# Antibody variants against a HicB-like antitoxin

The site on this target, a HicB-like antitoxin domain protein from Eubacteriales, posed a mixed chemical problem. Acidic side chains, which are costly to strip of water, lay among aromatic rings, prolines and exposed loop backbone, and an antibody Fv had to accommodate them all.

Target: MKFIYPAVFSKTDDGSYQGYFPDLECCYAKGDTLEDAVDDANEAAYNWISLELSEEDCSLPSVSDISDMNLKEGDIVRNISVNIRFYEGWDE

Starting Fv: VH: QVQLVQSGAEVKKPGASVKVSCKASGYTSPNYSDNWVRQAPRQGLEWMGMIRGKNGSTRYAQKFKDRVTMTRDTSTSTVYMELSSLRSEDTAVYYCARLEWAPEMTVRSYWGQGTLVTVSS VL: DIVMTQTPLSLSVTPGQPASISCRSSESVLLSNRPNQLYWYLHKPGQPPQLLIYLADNRASGVPDRFSGSGSGTDFTLKISRVEAEDVGVYYCMQMLKTPYTFGGGTKVEIK

In silico complex, binder last:
């Protein structure tokens, strides 16, 4: 099952990148390059969503529109796609 | 700065319900959750549940799941916690608490002043 | 549920001396890509709780630099390098990894 959430990346003082998810509470990412930070964000979102879905009454947050974000100059938005496989087949 | 102002103290009989309000004022980012935490006399802090700022989705502690409802009114920036089937053990101070997450791993916390709910025959 | 265990239950400190509070979780509160979902609160009498440390080791805005957090996974420490009279109250650790979110039992800090 596929989940997509936007992440916002910004360049830090040391030239590396950090990212966060407006919709995923306290879910952060980092990397030496933007590509590394995006890869880290994918893993962070995978783990965050997997943990949320493991709870009995799980509910995932809605997805923010870019117009609802407080973006600063130089911020980079990427949609992070996460695939989570369910063993208990939904086609049963 | 965000301020959270809660409704006033309440006295209830066992079996009744109580609805506590928490009104937010000031600027906040859209990335927040509102949590409800209580403290019974001479006890520690106990988390009851939360409501997400953006879509109003909720999570409840299993202990309260059958008795608690959290709702919001976005037009008045107010969240509500309703606890039904009250017992004397529900006597506590009830807090609303907002957690904001922001870029650069920045987290902010705001708490209401607390609402004393007394459940007695 | 994740059980949070704090030690000591109370601590009586001479002004200007350091204090250290331990918090241990029954399960790891580390999300694999960091950060630890561990928070420290101070609850003073007559006031709501206030956030001191978030995500294990970050000071909240306005919190003096004499407060520091450390630890990872299951073992966490709050340190106060020099305790002052305004630091009196009950300190709670809290995990926010899995619902229900849970607090430690509290550590009462007093000045002697």
């Amino acid at each position: 099952m596929k989940f997509i959430y936007p992440a916002v990346f910004s360049k830090t003082d040391d030239g590396s990148y950090q990212g966060y998810f407006p919709d995923l509470e306290c879910c952060y990412a980092k990397g030496d390059t933007l590509e590394d930070a995006v890869d880290d964000a994918n893993e962070a979102a995978y783990n965050w969503i997997s943990l949320e879905l493991s709870e009995e009454d799980c509910s995932l947050p809605s997805v923010s529109d870019i117009s609802d974000m407080n973006l600063k100059e130089g911020d980079i938005v990427r949609n992070i796609s996460v695939n989570i496989r369910f063993y208990e087949g939904w086609d049963e | 700065q965000v301020q959270l102002v809660q409704s006033g103290a309440e006295v209830k009989k066992p079996g009744a319900s109580v609805k506590v309000s928490c009104k937010a004022s000031g600027y906040t980012s859209p990335n927040y959750s509102d949590n409800w935490v209580r403290q019974a006399p001479r006890q520690g802090l106990e988390w009851m549940g939360m409501i997400r700022g953006k879509n109003g989705s909720t999570r409840y502690a299993q202990k309260f799941k059958d008795r608690v409802t959290m709702t919001r009114d976005t037009s008045t920036s107010t969240v509500y916690m309703e606890l039904s089937s009250l017992r004397s053990e529900d006597t506590a101070v009830y807090y609303c608490a907002r957690l904001e997450w922001a870029p650069e791993m920045t987290v902010r916390s705001y708490w209401g002043q607390g609402t004393l709910v007394t459940v007695s025959s | 549920d994740i059980v949070m265990t704090q030690t000591p239950l109370s601590l009586s400190v001479t002004p200007g001396q350091p204090a250290s509070i331990s918090c241990r979780s029954s399960e790891s509160v580390l999300l694999s890509n960091r950060p630890n979902q561990l928070y420290w609160y101070l609850h003073k009498p007559g006031q709501p709780p206030q956030l001191l440390i978030y995500l294990a080791d970050n000071r909240a805005s306005g919190v003096p630099d004499r407060f520091s957090g450390s630890g990872s996974g299951t073992d966490f420490t709050l340190k106060i390098s020099r305790v002052e009279a305004e630091d009196v109250g009950v300190y709670y650790c809290m995990q926010m990894l899995k619902t229900p979110y849970t607090f430690g039992g509290g550590t009462k800090v007093e000045i002697k």

Nothing was assayed: all structures and effects on binding were predicted by a model. H: and L: mark the antibody's heavy and light chains, each numbered sequentially, and target residues have no prefix. Each step was compared with the parent, the best design up to that point.

## 1. H:Asn55→Asp + L:Asn33→Arg

H:Asn55 in CDR-H2 rested against Ser62, while L:Asn33 in CDR-L1 hydrogen-bonded to Asp40 and touched Glu43 and Ala44. The variant's predicted engagement with the target intensified, and it became the parent.

The aspartate added hydrogen bonds to Ser62, and the arginine formed a salt bridge with Glu43, although H:Lys54 lost its bridge to Asp23. Either a stronger acceptor beside the serine or a cation beside the acidic helix could explain the gain.

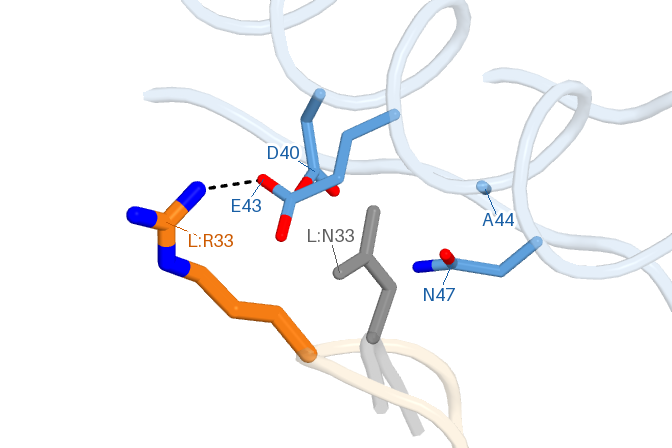
L:Asn33→Arg is shown with the old side chain gray, the new one orange, and target residues Asp40, Glu43, Ala44 and Asn47 blue. Only one of the repeated predictions is pictured each time, with dashes for its possible hydrogen bonds; only those that persist from model to model count as bonds in the text.

## 2. H:Pro103→Tyr + L:Gln37→Leu

H:Pro103 in CDR-H3 lay against Tyr20, and L:Gln37 in CDR-L1 hydrogen-bonded to the Cys26 backbone. The computed binding verdict was much worse, so the parent stayed.

Tyrosine still touched Tyr20, but leucine made no lasting contact. The cost may have come from losing proline's constraint on the loop or from placing a nonpolar group near polar backbone.

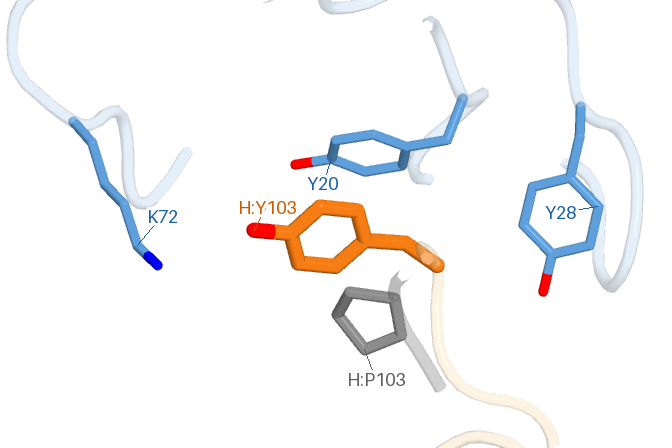
H:Pro103→Tyr is shown with Tyr20, Tyr28 and Lys72, the old binder overlaid on the new pose.

## 3. H:Ser57→Asn + L:Gln37→Gly

H:Ser57 in CDR-H2 only grazed Ser59, while L:Gln37 bonded to the Cys26 backbone. Once both changes were made, the modelled interaction was roughly preserved, and the parent was kept.

Asparagine gained a hydrogen bond to Ser59, perhaps offsetting the one glycine gave up. Loss of the Cys26 bond alone therefore seemed unlikely to explain step 2.

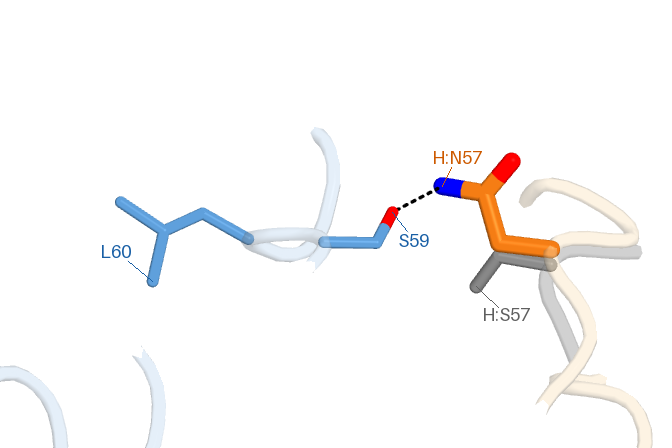
H:Ser57→Asn is shown with Ser59 and Leu60.

## 4. H:Ser33→Trp + H:Pro103→Met

H:Ser33 in CDR-H1 hydrogen-bonded to Glu25, and H:Pro103 met Tyr20. Applied to the parent, these changes yielded a far looser predicted binder and were dropped.

Tryptophan kept a bond to Glu25 and methionine spread across Val8, Phe9, Gln18, Gly19 and Tyr20, but H:Arg52 lost its salt bridge to Glu52. The added bulk may have shifted the fit. This second setback without the proline suggested that loop shape mattered.

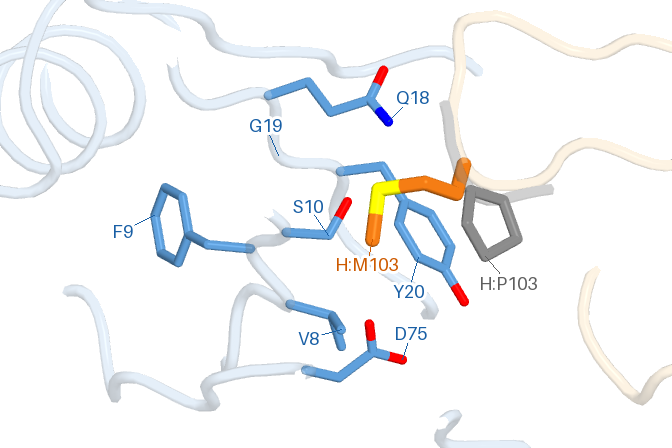
H:Pro103→Met is shown with Val8, Phe9, Gln18, Gly19 and Tyr20.

## 5. H:Asn31→Arg + H:Thr106→Ser

H:Asn31 in CDR-H1 touched Pro22, and the backbone of H:Thr106 in CDR-H3 hydrogen-bonded to Tyr28. The complex was predicted to stay about as stable as before, and neither change was adopted.

Arginine still touched Pro22, whereas serine only brushed Tyr28, suggesting that this backbone bond was dispensable.

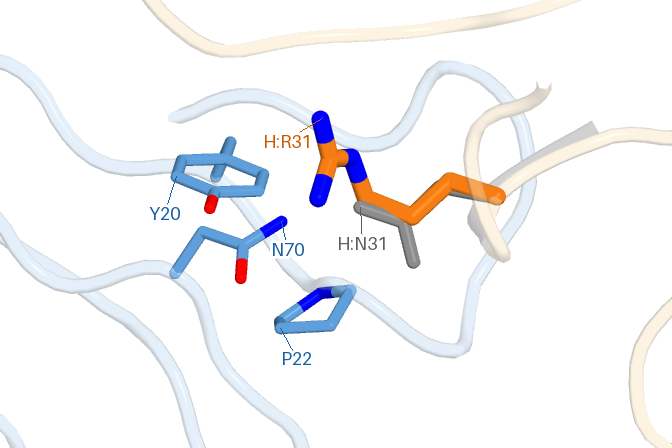
H:Asn31→Arg is shown with Tyr20, Pro22 and Asn70.

## 6. H:Arg52→Gly + H:Lys54→Arg

In CDR-H2, H:Arg52 paired with Glu52, hydrogen-bonded to the Ser59 backbone and lay against Pro61, while H:Lys54 bonded to Ser64. With these changes, the binder was expected to grip the target worse, and the parent stood.

H:Arg54 kept the Ser64 bond and bridged to Asp23, but glycine retained none of the old contacts. The new ion pair apparently could not replace a residue that held the target in several ways.

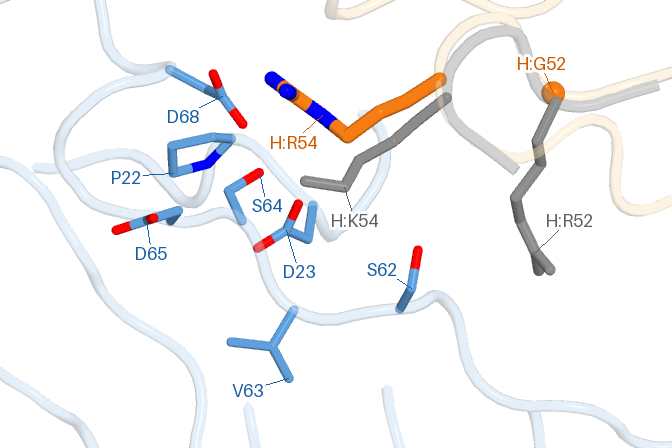
H:Arg52→Gly + H:Lys54→Arg is shown with Pro22, Asp23, Ser62 and Ser64.

## 7. H:Trp101→Lys + L:Pro35→Phe

H:Trp101 in CDR-H3 hydrogen-bonded to the backbone of Phe21 and Pro22 and nestled against Pro22, Leu24, Glu25 and Cys26. L:Pro35 in CDR-L1 touched Tyr28. Predicted engagement faded sharply, and the variant was discarded.

Lysine bonded to the backbone of Phe21 and Leu24 but packed only against Glu25, while phenylalanine reached Tyr28, Ala29 and Lys30. A slender, charged chain was probably a poor substitute for the broad indole ring.

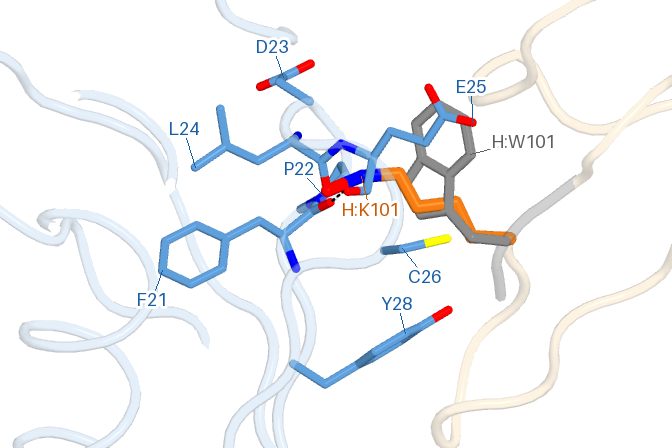
H:Trp101→Lys is shown with Phe21 through Cys26 and Tyr28.

## 8. L:Leu30→Arg + L:Thr99→Tyr

L:Leu30 in CDR-L1 had no stable target contact, and L:Thr99 in CDR-L3 scarcely reached Glu55. Computed binding improved, making this variant the parent.

Tyrosine hydrogen-bonded to Glu52 and lay along Glu52 and Glu55, so its longer reach was the likelier cause. Arginine found no steady partner, though its charge may have helped near an acidic target.

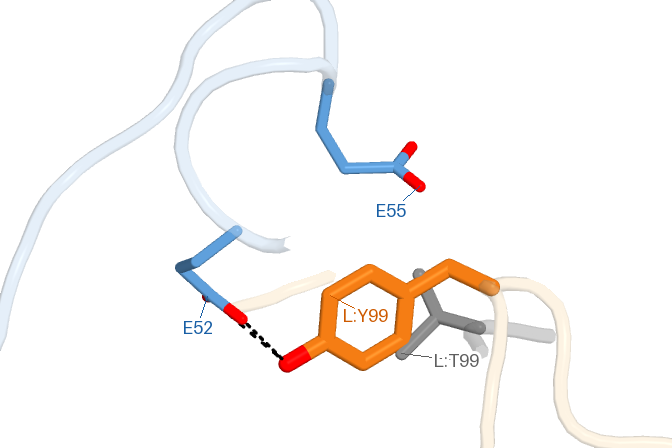
L:Thr99→Tyr is shown with Glu52 and Glu55.

## 9. H:Ala102→Gly + L:Arg34→Tyr

H:Ala102 in CDR-H3 bonded through its backbone to Tyr28. L:Arg34 in CDR-L1 paired with Asp40 and touched Ala44 and Asn47. Once these changes were made, the modelled interaction was strengthened, and both were carried forward.

Glycine kept the backbone bond, tyrosine settled against Tyr28 and Lys30, and nearby L:Leu31 gained contact with Cys27 and a backbone bond to Asn47. Repacking of CDR-L1 may have outweighed the lost salt bridge, although glycine's flexibility could also have contributed.

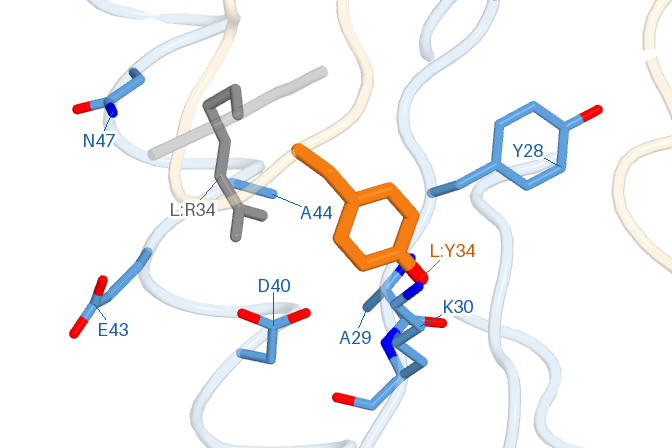
L:Arg34→Tyr is shown with Tyr28, Lys30, Asp40, Ala44 and Asn47.

## 10. H:Thr106→Met + L:Ser32→Lys

H:Thr106 now only skimmed Tyr28, and L:Ser32 in CDR-L1 sat against Ala44. The pair yielded a much looser binder in the prediction and was set aside.

Methionine made a backbone bond to Tyr28, but lysine merely brushed Glu43 and Asn47, and L:Leu31 lost its recently gained contacts. A long side chain may have fitted poorly so close to the helix, despite its complementary charge.

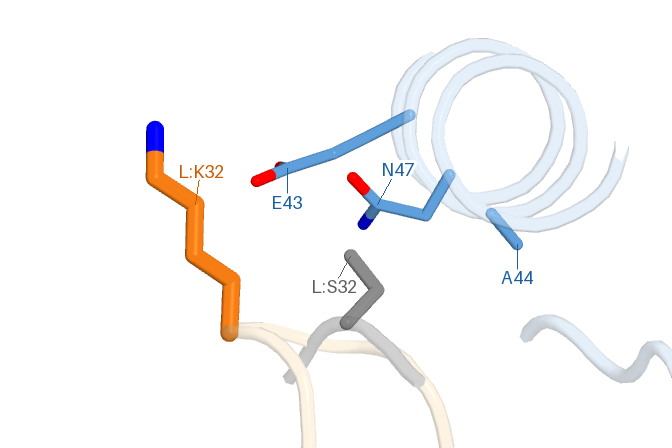
L:Ser32→Lys is shown with Glu43, Ala44 and Asn47.

## 11. H:Asn31→Val + H:Trp101→Ile

H:Asn31 touched Pro22, and H:Trp101 held the stretch from Phe21 to Cys26. Owing to these changes, the modelled complex weakened greatly, and the parent remained.

Valine preserved the Pro22 contact. Isoleucine touched Cys26 and Tyr28 without any hydrogen bond, and H:Arg52 let go of Ser59 and Pro61. Losing the indole's flat surface and NH donor was the likely cause.

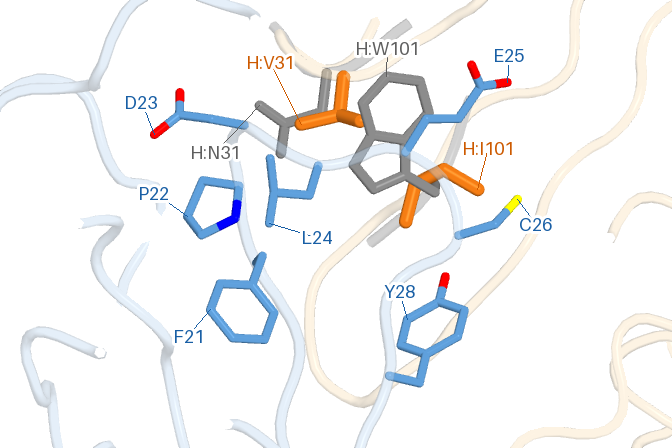
H:Asn31→Val + H:Trp101→Ile is shown with Phe21 through Cys26 and Tyr28.

## 12. H:Glu104→Asn + L:Tyr99→Leu

H:Glu104 in CDR-H3 formed a salt bridge with Lys72, and L:Tyr99 engaged Glu52 and Glu55. With both replaced, the binder was predicted to grip about the same, so the parent was retained.

Asparagine only grazed Ser10 and Gln18, and leucine touched just Glu55. The contacts did not explain this tolerance, which cautioned against crediting step 8 to tyrosine's hydrogen bond.

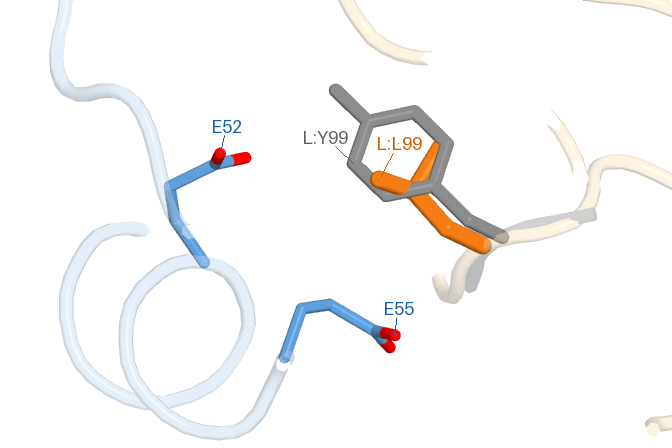
L:Tyr99→Leu is shown with Glu52 and Glu55.

## 13. H:Trp101→Val + L:Pro35→Trp

H:Trp101 bonded to the Phe21 and Pro22 backbone and covered the adjoining loop, while L:Pro35 lightly touched Cys26 and Tyr28. The variant's computed engagement faded, and it was not kept.

Valine reached only Glu25 and Cys26. The new L:Trp35 lay across Tyr28, Ala29 and Lys30 and bonded to Asp40 and the Tyr28 backbone, perhaps compensating in part.

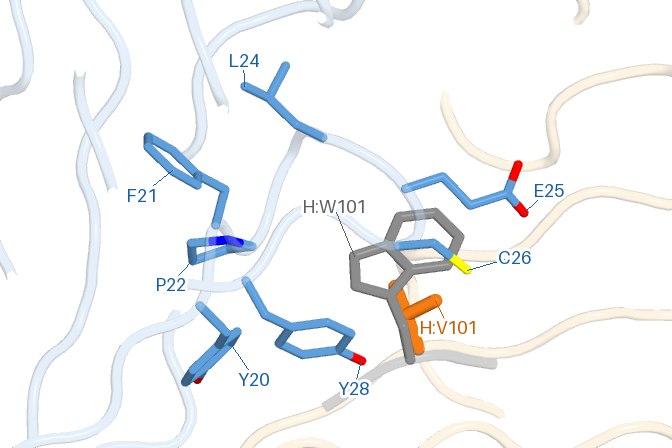
H:Trp101→Val is shown with Phe21, Pro22, Leu24, Glu25 and Cys26.

## 14. H:Leu99→Thr + H:Trp101→Tyr

H:Leu99 in CDR-H3 leaned on Glu25, in the loop that H:Trp101 held. The predicted binding verdict was worse, leaving the parent in place.

Threonine lost contact, and tyrosine touched Glu25 and Cys26 without bonding to the backbone. An aromatic ring alone seemed insufficient, possibly because phenol places its donor differently from indole.

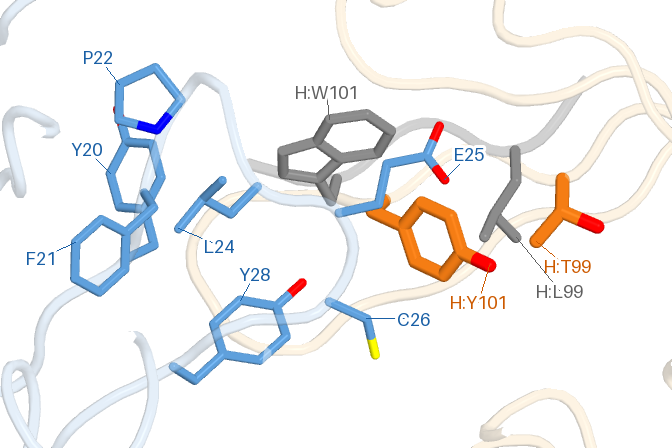
H:Leu99→Thr + H:Trp101→Tyr is shown with Phe21, Pro22, Glu25 and Cys26.

## 15. H:Arg52→Lys + H:Leu99→Phe

H:Arg52 contacted Glu52, Ser59 and Pro61, and H:Leu99 touched Glu25. Once both were changed, the modelled interaction was severely undermined, and the parent was kept.

Lysine retained only the Glu52 salt bridge, while phenylalanine met Glu25 and Cys26. Because the variant with glycine at H:52 had suffered less against its own parent, crowding by phenylalanine may have added to the loss of arginine.

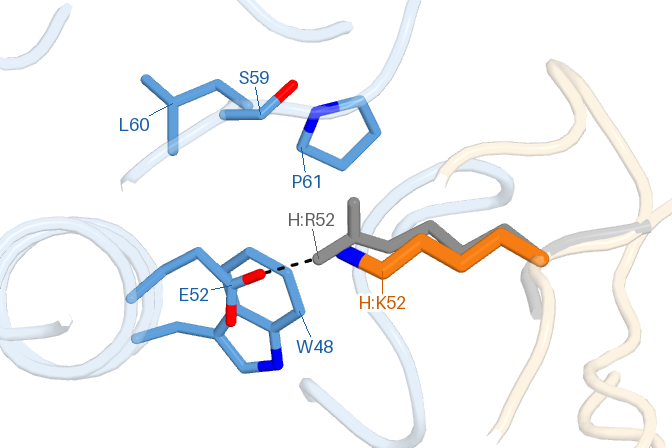
H:Arg52→Lys is shown with Trp48, Glu52, Ser59, Leu60 and Pro61.

## The best design and what the target wanted

The best design came from step 9 and was predicted to bind far better than the start. It carried H:Asn55→Asp + H:Ala102→Gly + L:Leu30→Arg + L:Asn33→Arg + L:Arg34→Tyr + L:Thr99→Tyr.

Final Fv: VH: QVQLVQSGAEVKKPGASVKVSCKASGYTSPNYSDNWVRQAPRQGLEWMGMIRGKDGSTRYAQKFKDRVTMTRDTSTSTVYMELSSLRSEDTAVYYCARLEWGPEMTVRSYWGQGTLVTVSS VL: DIVMTQTPLSLSVTPGQPASISCRSSESVRLSRYPNQLYWYLHKPGQPPQLLIYLADNRASGVPDRFSGSGSGTDFTLKISRVEAEDVGVYYCMQMLKYPYTFGGGTKVEIK

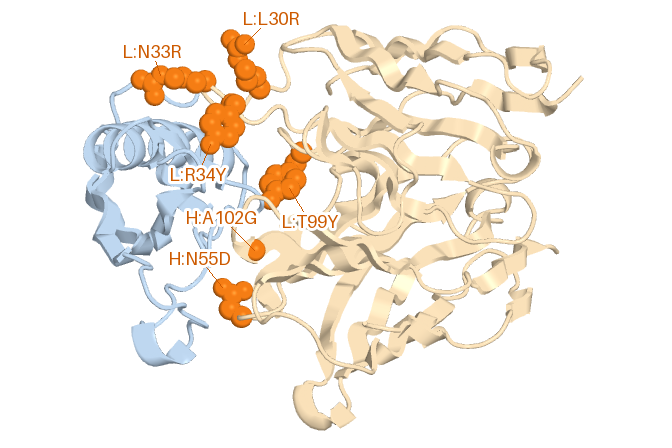
The final complex is shown with the target pale blue, the binder pale orange, and side chains that differ from the start as orange spheres.

Changes always came in pairs, so preferences at single positions remained inferences. On the heavy chain, the predictions favored tryptophan at H:101 to cover the Pro22–Cys26 loop and bond to target backbone, and arginine at H:52 to span Glu52, Ser59 and Pro61. They also favored an acceptor at H:55 for Ser62, a small residue at H:102 and proline at H:103. On the light chain, they favored a cation at L:33 facing Asp40 and Glu43, an aromatic ring at L:34 against Tyr28 and Lys30, and tyrosine or leucine at L:99 beside Glu55.

The predictions argued against replacing H:Trp101, H:Arg52 or H:Pro103 and, less certainly, against adding bulk at H:33, H:99 or L:32. Extra contacts elsewhere did not make up for losing those three heavy-chain residues.